# A nanobody against the strand and helices of SecB

An arginine on a helix of SecB, the bacterial protein-export chaperone, is the most distinctive residue of this site: it offers the nanobody a charge, hydrogen bonds and a long side chain to lie against. Nearby, nonpolar helix surfaces run alongside a β-strand.

Target sequence: MAAGDPTGAPGVNSPGARIQVERIYLKDLSFESPQAPDVFRGEWKPDVQLDINTRANRLDGSRFEVVLTATLSARLDAVGGGEPRTGLIVEVQQAGVFLVEGVEGAPLQQILAMACPDILFPYVRETVDNIVVKGTFPPFMLAPVDFAALYREALRRHETMAGEKEN

Starting nanobody: QVQLQESGGGLVQAGGSLRLSCAASGSLGITIGTGWYRQAPGKLRELVAAIIFNIFTDYADSVKGRFTISRDNAKNTVYLQMNSLKAEDTAVYYCNAYVSPDGEIYDYWGQGTQVTVSS

Co-folded model of the target and the binder:
């Protein structure tokens, strides 16, 4: 193999493995406004929570589906005490088919857990903002998420905890 | 305010099986990692098994082939199936969640569940 020339020969395990986006699509979307229309008569001051999960599966050879599931919940103070009420709930499953070549094992897992979600999340942000406006609620303007930083921190902590001997 | 609740521990004969469950209450935000750790008396806490981003799994060498970690995202519950148990597996098992609910990273632990393997 020529030095530094990835000519299509079997790849080496490298952080620089190639990712090609074959398709990005909305796999599922749900929107509920269970306190409508009464919710529109009062002030909108929800406690907003965002839950994000990923999953990935190999489709064949070097092709993978990665699904980023985001659930946004806007909770309102209870009327007359008790439990908070759901003012708004949105679930987005944003998916992509990715071609990932030249890697297996841990480098592949890094791409699927880090790079693929980074690519999908802007679509999630746009979809959430778009759908909440259809319910006549203010857009949430979800903050960016640095999946690469979170993944690196997770691995660093995992290695520290796995190798920890003084606890 | 995340709370983790372990269940499924107990006394079992060597060679037997147990399944631990850990249910999370509250919003996890971005789930970075979930897993199980254990601590025997007089010993350091050690990793047993972890799932990172629901994609990467890792096991301690001492449990590979015998233990299986899994997660039900809909229930926010992580499981540890423990087969072919040995006396050396006796420990308090702790559930862990490493999450980012608000951009900050938080490390939550359960109260622990005792697993005792008798000869």
């Amino acid at each position: 193999m020529a030095a530094g020339d990835p000519t299509g020969a079997p790849g080496v395990n490298s952080p620089g493995a190639r990712i090609q986006v074959e398709r990005i699509y909305l796999k599922d979307l749900s929107f509920e406004s269970p306190q409508a229309p009464d919710v529109f008569r009062g002030e909108w001051k929800p406690d907003v929570q965002l839950d994000i999960n990923t999953r990935a599966n190999r489709l064949d050879g070097s092709r993978f589906e990665v699904v980023l599931t985001a659930t946004l919940s806007a909770r309102l103070d209870a009327v007359g005490g008790g439990e908070p009420r759901t003012g708004l709930i949105v679930e987005v499953q944003q998916a992509g088919v990715f071609l990932v070549e030249g890697v297996e094992g841990a480098p592949l897992q890094q791409i699927l857990a880090m790079a693929c979600p980074d690519i999908l999340f802007p679509y999630v942000r746009e979809t959430v903002d778009n759908i909440v406006v259809k319910g006549t609620f203010p857009p949430f303007m979800l903050a960016p998420v640095d999946f690469a930083a979170l993944y690196r921190e997770a691995l660093r902590r995992h290695e520290t905890m796995a190798g920890e001997k003084e606890n | 305010q995340v709370q983790l609740q372990e269940s499924g521990g107990g006394l079992v004969q060597a060679g037997g099986s147990l399944r631990l469950s850990c249910a999370a209450s509250g919003s996890l935000g971005i789930t970075i990692g979930t897993g199980w750790y254990r601590q025997a008396p007089g010993k350091l806490r050690e990793l047993v098994a972890a799932i990172i981003f629901n994609i990467f799994t890792d096991y301690a060498d001492s449990v590979k082939g015998r233990f299986t970690i899994s997660r039900d995202n809909a229930k926010n519950t992580v499981y540890l199936q423990m087969n072919s148990l040995k006396a050396e597996d006796t420990a308090v098992y702790y559930c862990n969640a490493y999450v980012s609910p608000d951009g900050e990273i938080y490390d939550y632990w359960g109260q622990g569940t005792q697993v005792t393997v008798s000869s």

Nothing here has been measured, and the structures and effects on binding are all computed predictions. Numbering is sequential along each chain and follows no antibody scheme.

In the starting model, the nanobody's CDR1 loop follows the target strand around Q49 to I52. CDR2 reaches between that strand and the helices carrying target A113 and Y151, while CDR3 meets the arginine, R157. Each trial is compared with the working design, the best so far, which begins as this nanobody.

## CDR1 and CDR2 along the strand and helices

Trial 1 makes G29Q in CDR1, which is expected to hurt badly. The glycine's backbone hydrogen-bonds to target D51 and to the backbone of target I52, whereas the glutamine variant has no reliable pose. With the chains this close, there is probably too little room for a long side chain.

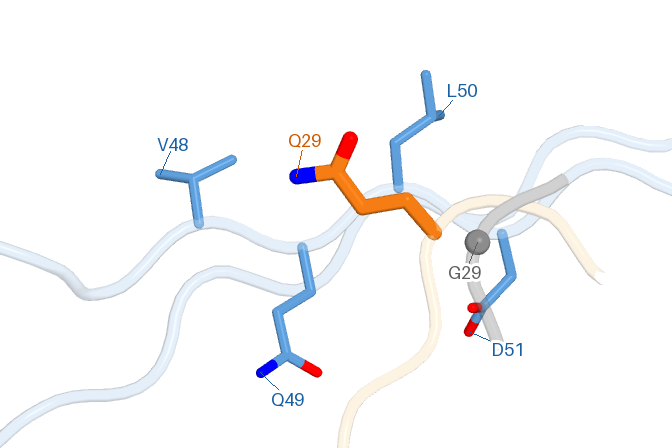
G29Q laid onto the earlier design's pose, with the old side chain in gray, the new one in orange and target V48, Q49, L50 and D51 in blue. Throughout, dashed lines are the polar contacts of just the one model drawn; the text goes by what most predictions agree on, which may be fewer bonds.

Trial 2, F56K in CDR2, is expected to hurt. The phenylalanine rests against target Q109 and L155, spanning the helices, and with lysine the nanobody cannot be placed with confidence. A flexible, charged side chain is presumably a poor substitute for a flat ring covering leucine.

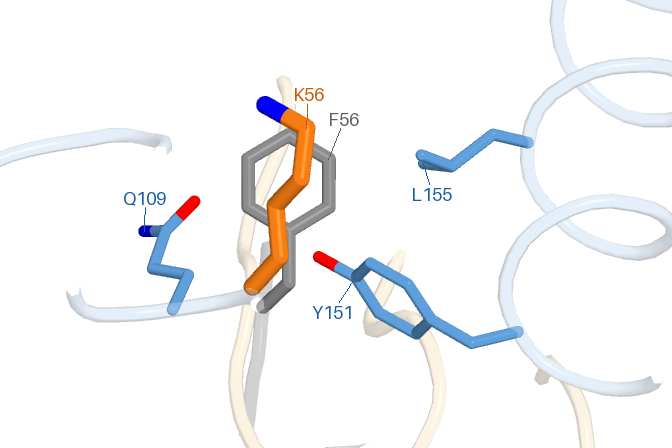
F56K with target Q109, Y151 and L155.

In trial 3, the neighbouring mutation I55S is expected to hurt a great deal. The isoleucine sits where strand meets helix, among target A56, Q109, L112 and A113. The serine variant's pose is uncertain, but so small and polar a residue would likely leave this mostly nonpolar recess unfilled.

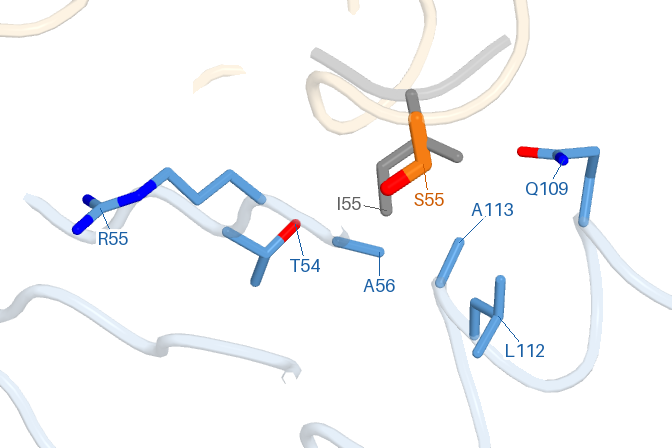
I55S with target T54, R55, A56, Q109, L112 and A113.

## CDR3 beside the arginine's helix

Trial 4 introduces Y98D, and the change is expected to hurt. The tyrosine hydrogen-bonds to target E153 and lies against both E153 and R157; no dependable pose emerges with aspartate. Although an acid might seem to suit the arginine, it removes the ring and may be repelled by the glutamate.

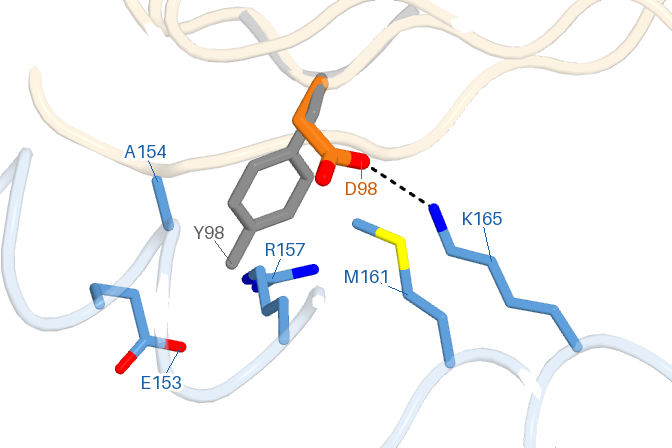
Y98D with target E153, A154, R157, M161 and K165.

Trial 5 introduces P101R, which is expected to help. Neither proline nor arginine touches SecB consistently from this CDR3 position. Elsewhere, binder S100 gains contact with target L150, while binder I30, I32 and L47 lose theirs with target L150, A154 and A162, respectively. Removing proline may let the loop settle differently, but the contacts do not explain the gain. P101R joins the working design.

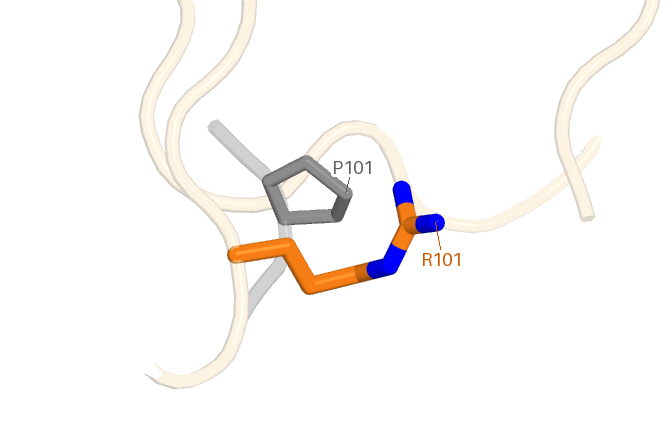
P101R, with no target residue close enough to be drawn.

## CDR2 between the helices

F53Y, in trial 6, is expected to hurt. The phenylalanine nestles among target A113, F147, L150 and Y151, with its backbone hydrogen-bonded to target T54. Tyrosine bonds to the backbone of target A113 instead, and the pose shifts: the ring keeps L150 and Y151 and reaches A154, but leaves F147. Accommodating a hydroxyl in this nonpolar pocket seems to cost more than the new bond returns.

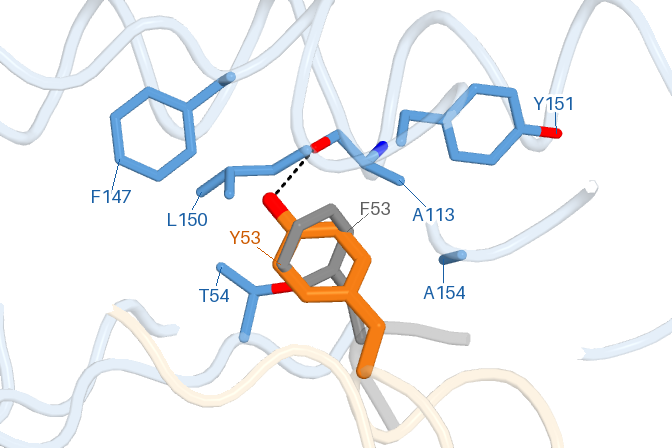
F53Y with target T54, A113, F147, L150, Y151 and A154.

Trial 7 pairs mutations in CDR1 and CDR2, S27Q/I55K, and is expected to hurt severely. Beforehand, binder S27 touches target Q49, and binder I55 fills its recess, now also touching target R55. Afterwards there is no trustworthy pose. Burying a positive charge near that arginine is a plausible cause, though the pair does not separate its mutations.

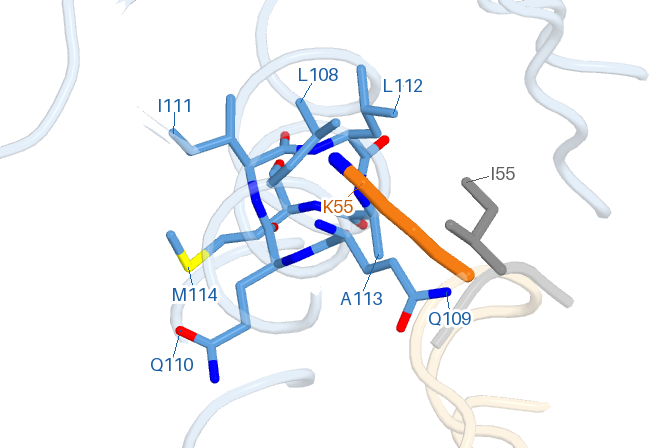
I55K laid onto the earlier design's pose, with target residues L108 through M114.

## CDR1 at the strand edge

Trial 8 tests G29A, which is expected to make little difference. In the working design, the glycine's backbone bonds to target D51 and the backbone of target L50. Alanine keeps the D51 bond and pairs with target I52 instead, amid some gains and losses of helix packing elsewhere. Apparently a methyl group fits where glutamine does not. The working design keeps glycine.

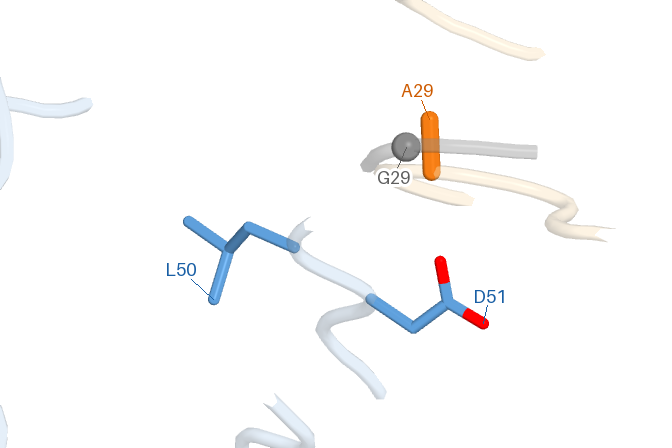
G29A with target L50 and D51.

In trial 9, I30L is expected to neither help nor hurt. Both side chains lean on target I52 and V145, and leucine also reaches F147. This patch seems to accept either shape of aliphatic residue, and the mutation is not carried forward.

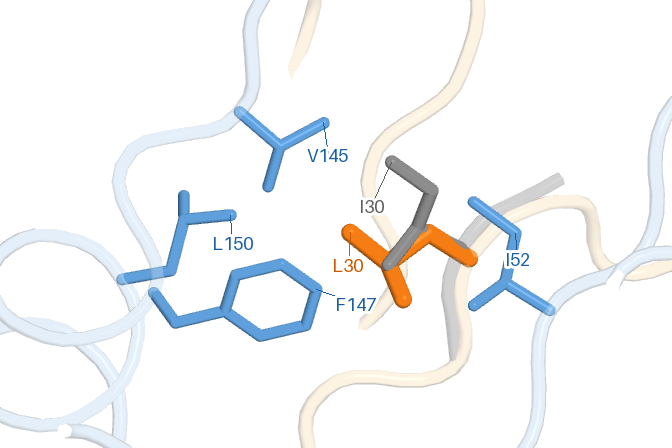
I30L with target I52, V145, F147 and L150.

## The strand and its adjoining recess

Trial 10 makes I55H in CDR2 and is expected to hurt greatly. Histidine stays by the strand, touching target T54 and R55 and bonding to the backbone of A56, but gives up isoleucine's contacts with Q109, L112 and A113 on the target helix. Binder N54 also loses its bond to target T54. Taken with serine and lysine, this suggests that the recess needs nonpolar bulk, which a hydrogen bond does not replace.

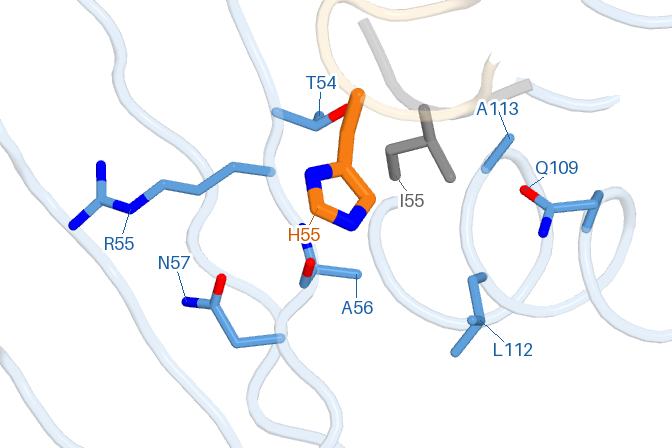
I55H with target T54, R55, A56, N57, Q109, L112 and A113.

The CDR1 pair in trial 11, L28T/G29N, is expected to hurt badly. Binder L28 only grazes target D51, while binder G29 bonds through its backbone to target L50 and D51. The variant finds no convincing placement. Crowding by asparagine would agree with the glutamine and alanine results, but threonine may contribute too.

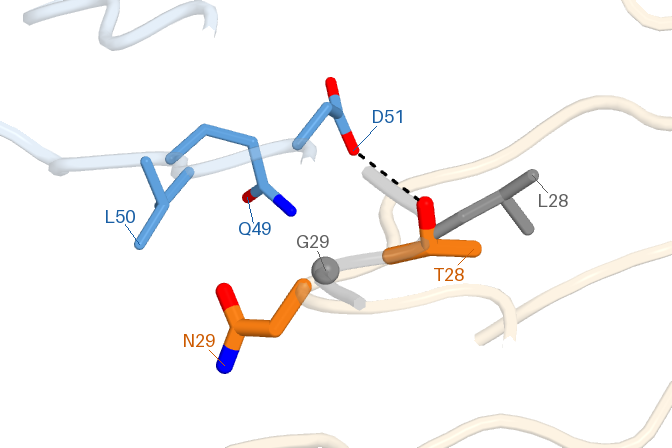
L28T/G29N laid onto the earlier design's pose, with target Q49, L50 and D51.

## The helix face around R157

With I52S/D107P, trial 12 is expected to hurt heavily. Binder I52 in CDR2 covers target Y151, A154 and L155, and binder D107 in CDR3 forms a salt bridge with target R157. With both replaced, the pose is unresolved. Serine removes nonpolar surface, while proline removes the charge and constrains the backbone, so either or both could be responsible.

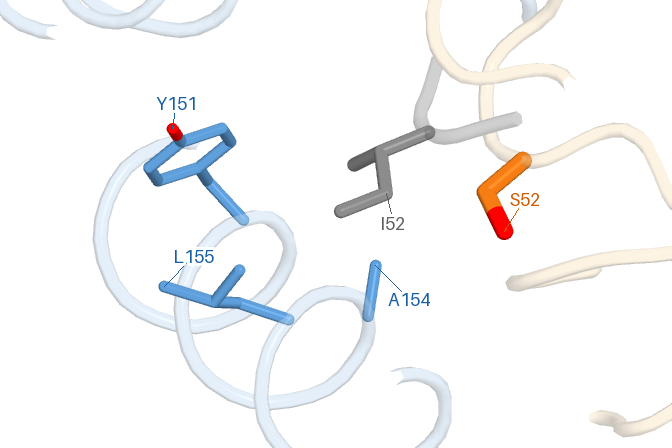
I52S with target Y151, A154 and L155.

Trial 13 makes D107N alone, which is expected to hurt. The salt bridge to target R157 disappears, and asparagine makes no lasting contact in its place. Binder Y98 also loses its hold on target E153 and A154. Since the amide is about the size of the acid, the charge is probably what matters, perhaps by steadying CDR3 against the helix.

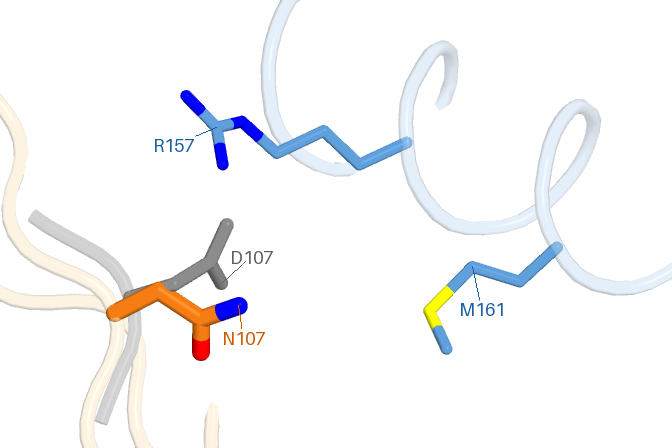
D107N with target R157 and M161.

## Loop positions flanking the strand

L28M in CDR1, trial 14, is expected to leave binding about the same. Methionine, like leucine, merely brushes target D51, suggesting that this side chain contributes little. Farther away, target H158 trades binder L47 for binder Y37, A50 and I52, with no evident net benefit. Leucine stays in the working design.

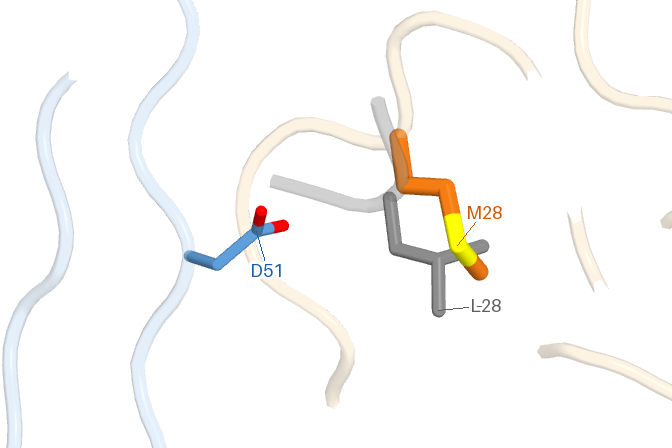
L28M with target D51.

Trial 15 makes N54G in CDR2, a mutation expected to help. Asparagine hydrogen-bonds to the backbone of target T54, whereas glycine only skims T54 and R55. However, binder T31 gains a backbone pairing with target I52, and binder T57 bonds to target Q109 through both backbone and side chain. Glycine's flexibility may let the loops seat more favourably, outweighing the lost bond. N54G joins P101R in the working design.

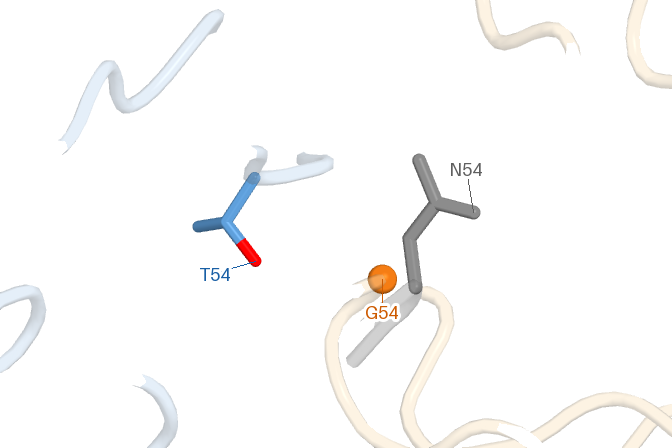
N54G with target T54.

## The pocket around Y151

Trial 16 changes adjacent CDR2 residues, I52L/F53M, and is expected to help a great deal. At binder position 52, isoleucine's contact with target Y151 gives way to leucine's with target H158. Methionine keeps phenylalanine's contacts with target A113, L150 and Y151 and adds A154, but loses F147 and the backbone bond to T54.

Elsewhere, binder S27, L28 and I30 gain contacts with target Q49, D51 and L150, respectively. Binder F56 leaves target A106 and Q110, and binder T57 loses its backbone bond to target Q109. Flexible, nonpolar methionine may adapt to the pocket without tyrosine's need to satisfy a hydroxyl, but neither mutation is tested alone, so the credit belongs to the pair. Both are kept.

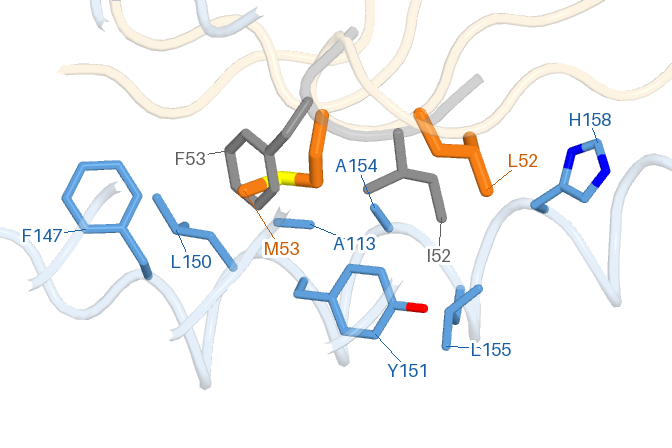
I52L/F53M with target A113, F147, L150, Y151, A154, L155 and H158.

## The whole interface

The best design overall is I52L/F53M/N54G/P101R. It is predicted to bind far better than the starting nanobody, and its interface is modelled with confidence.

Final sequence: QVQLQESGGGLVQAGGSLRLSCAASGSLGITIGTGWYRQAPGKLRELVAAILMGIFTDYADSVKGRFTISRDNAKNTVYLQMNSLKAEDTAVYYCNAYVSRDGEIYDYWGQGTQVTVSS

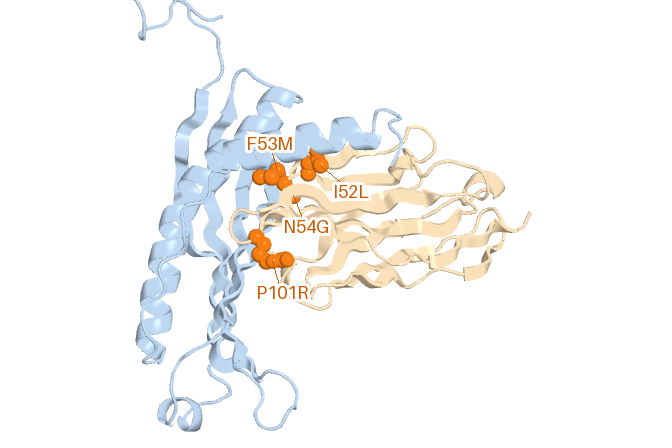
The final complex, with SecB in pale blue, the nanobody in pale orange and the side chains that differ from the start as orange spheres.

Along the target strand, the predictions favour close backbone hydrogen bonding from binder residues 28, 29 and 31, with glycine or alanine at 29. Leucine and methionine serve about equally at 28, as do isoleucine and leucine at 30.

In CDR2, they favour nonpolar side chains: isoleucine at 55 against target L112 and A113, phenylalanine at 56 against target Q109, and leucine at 52 together with methionine at 53. Glycine is preferred to asparagine at 54. In CDR3, they favour tyrosine at 98 across target E153 and R157, and aspartate at 107 for the salt bridge. Arginine is preferred to proline at 101, though it has no stable partner on SecB.

The changes they disfavour are side chains larger than alanine at binder position 29, polar or charged replacements at 55 and 56, a ring hydroxyl at 53, an acid in place of the ring at 98, and loss of the negative charge facing target R157.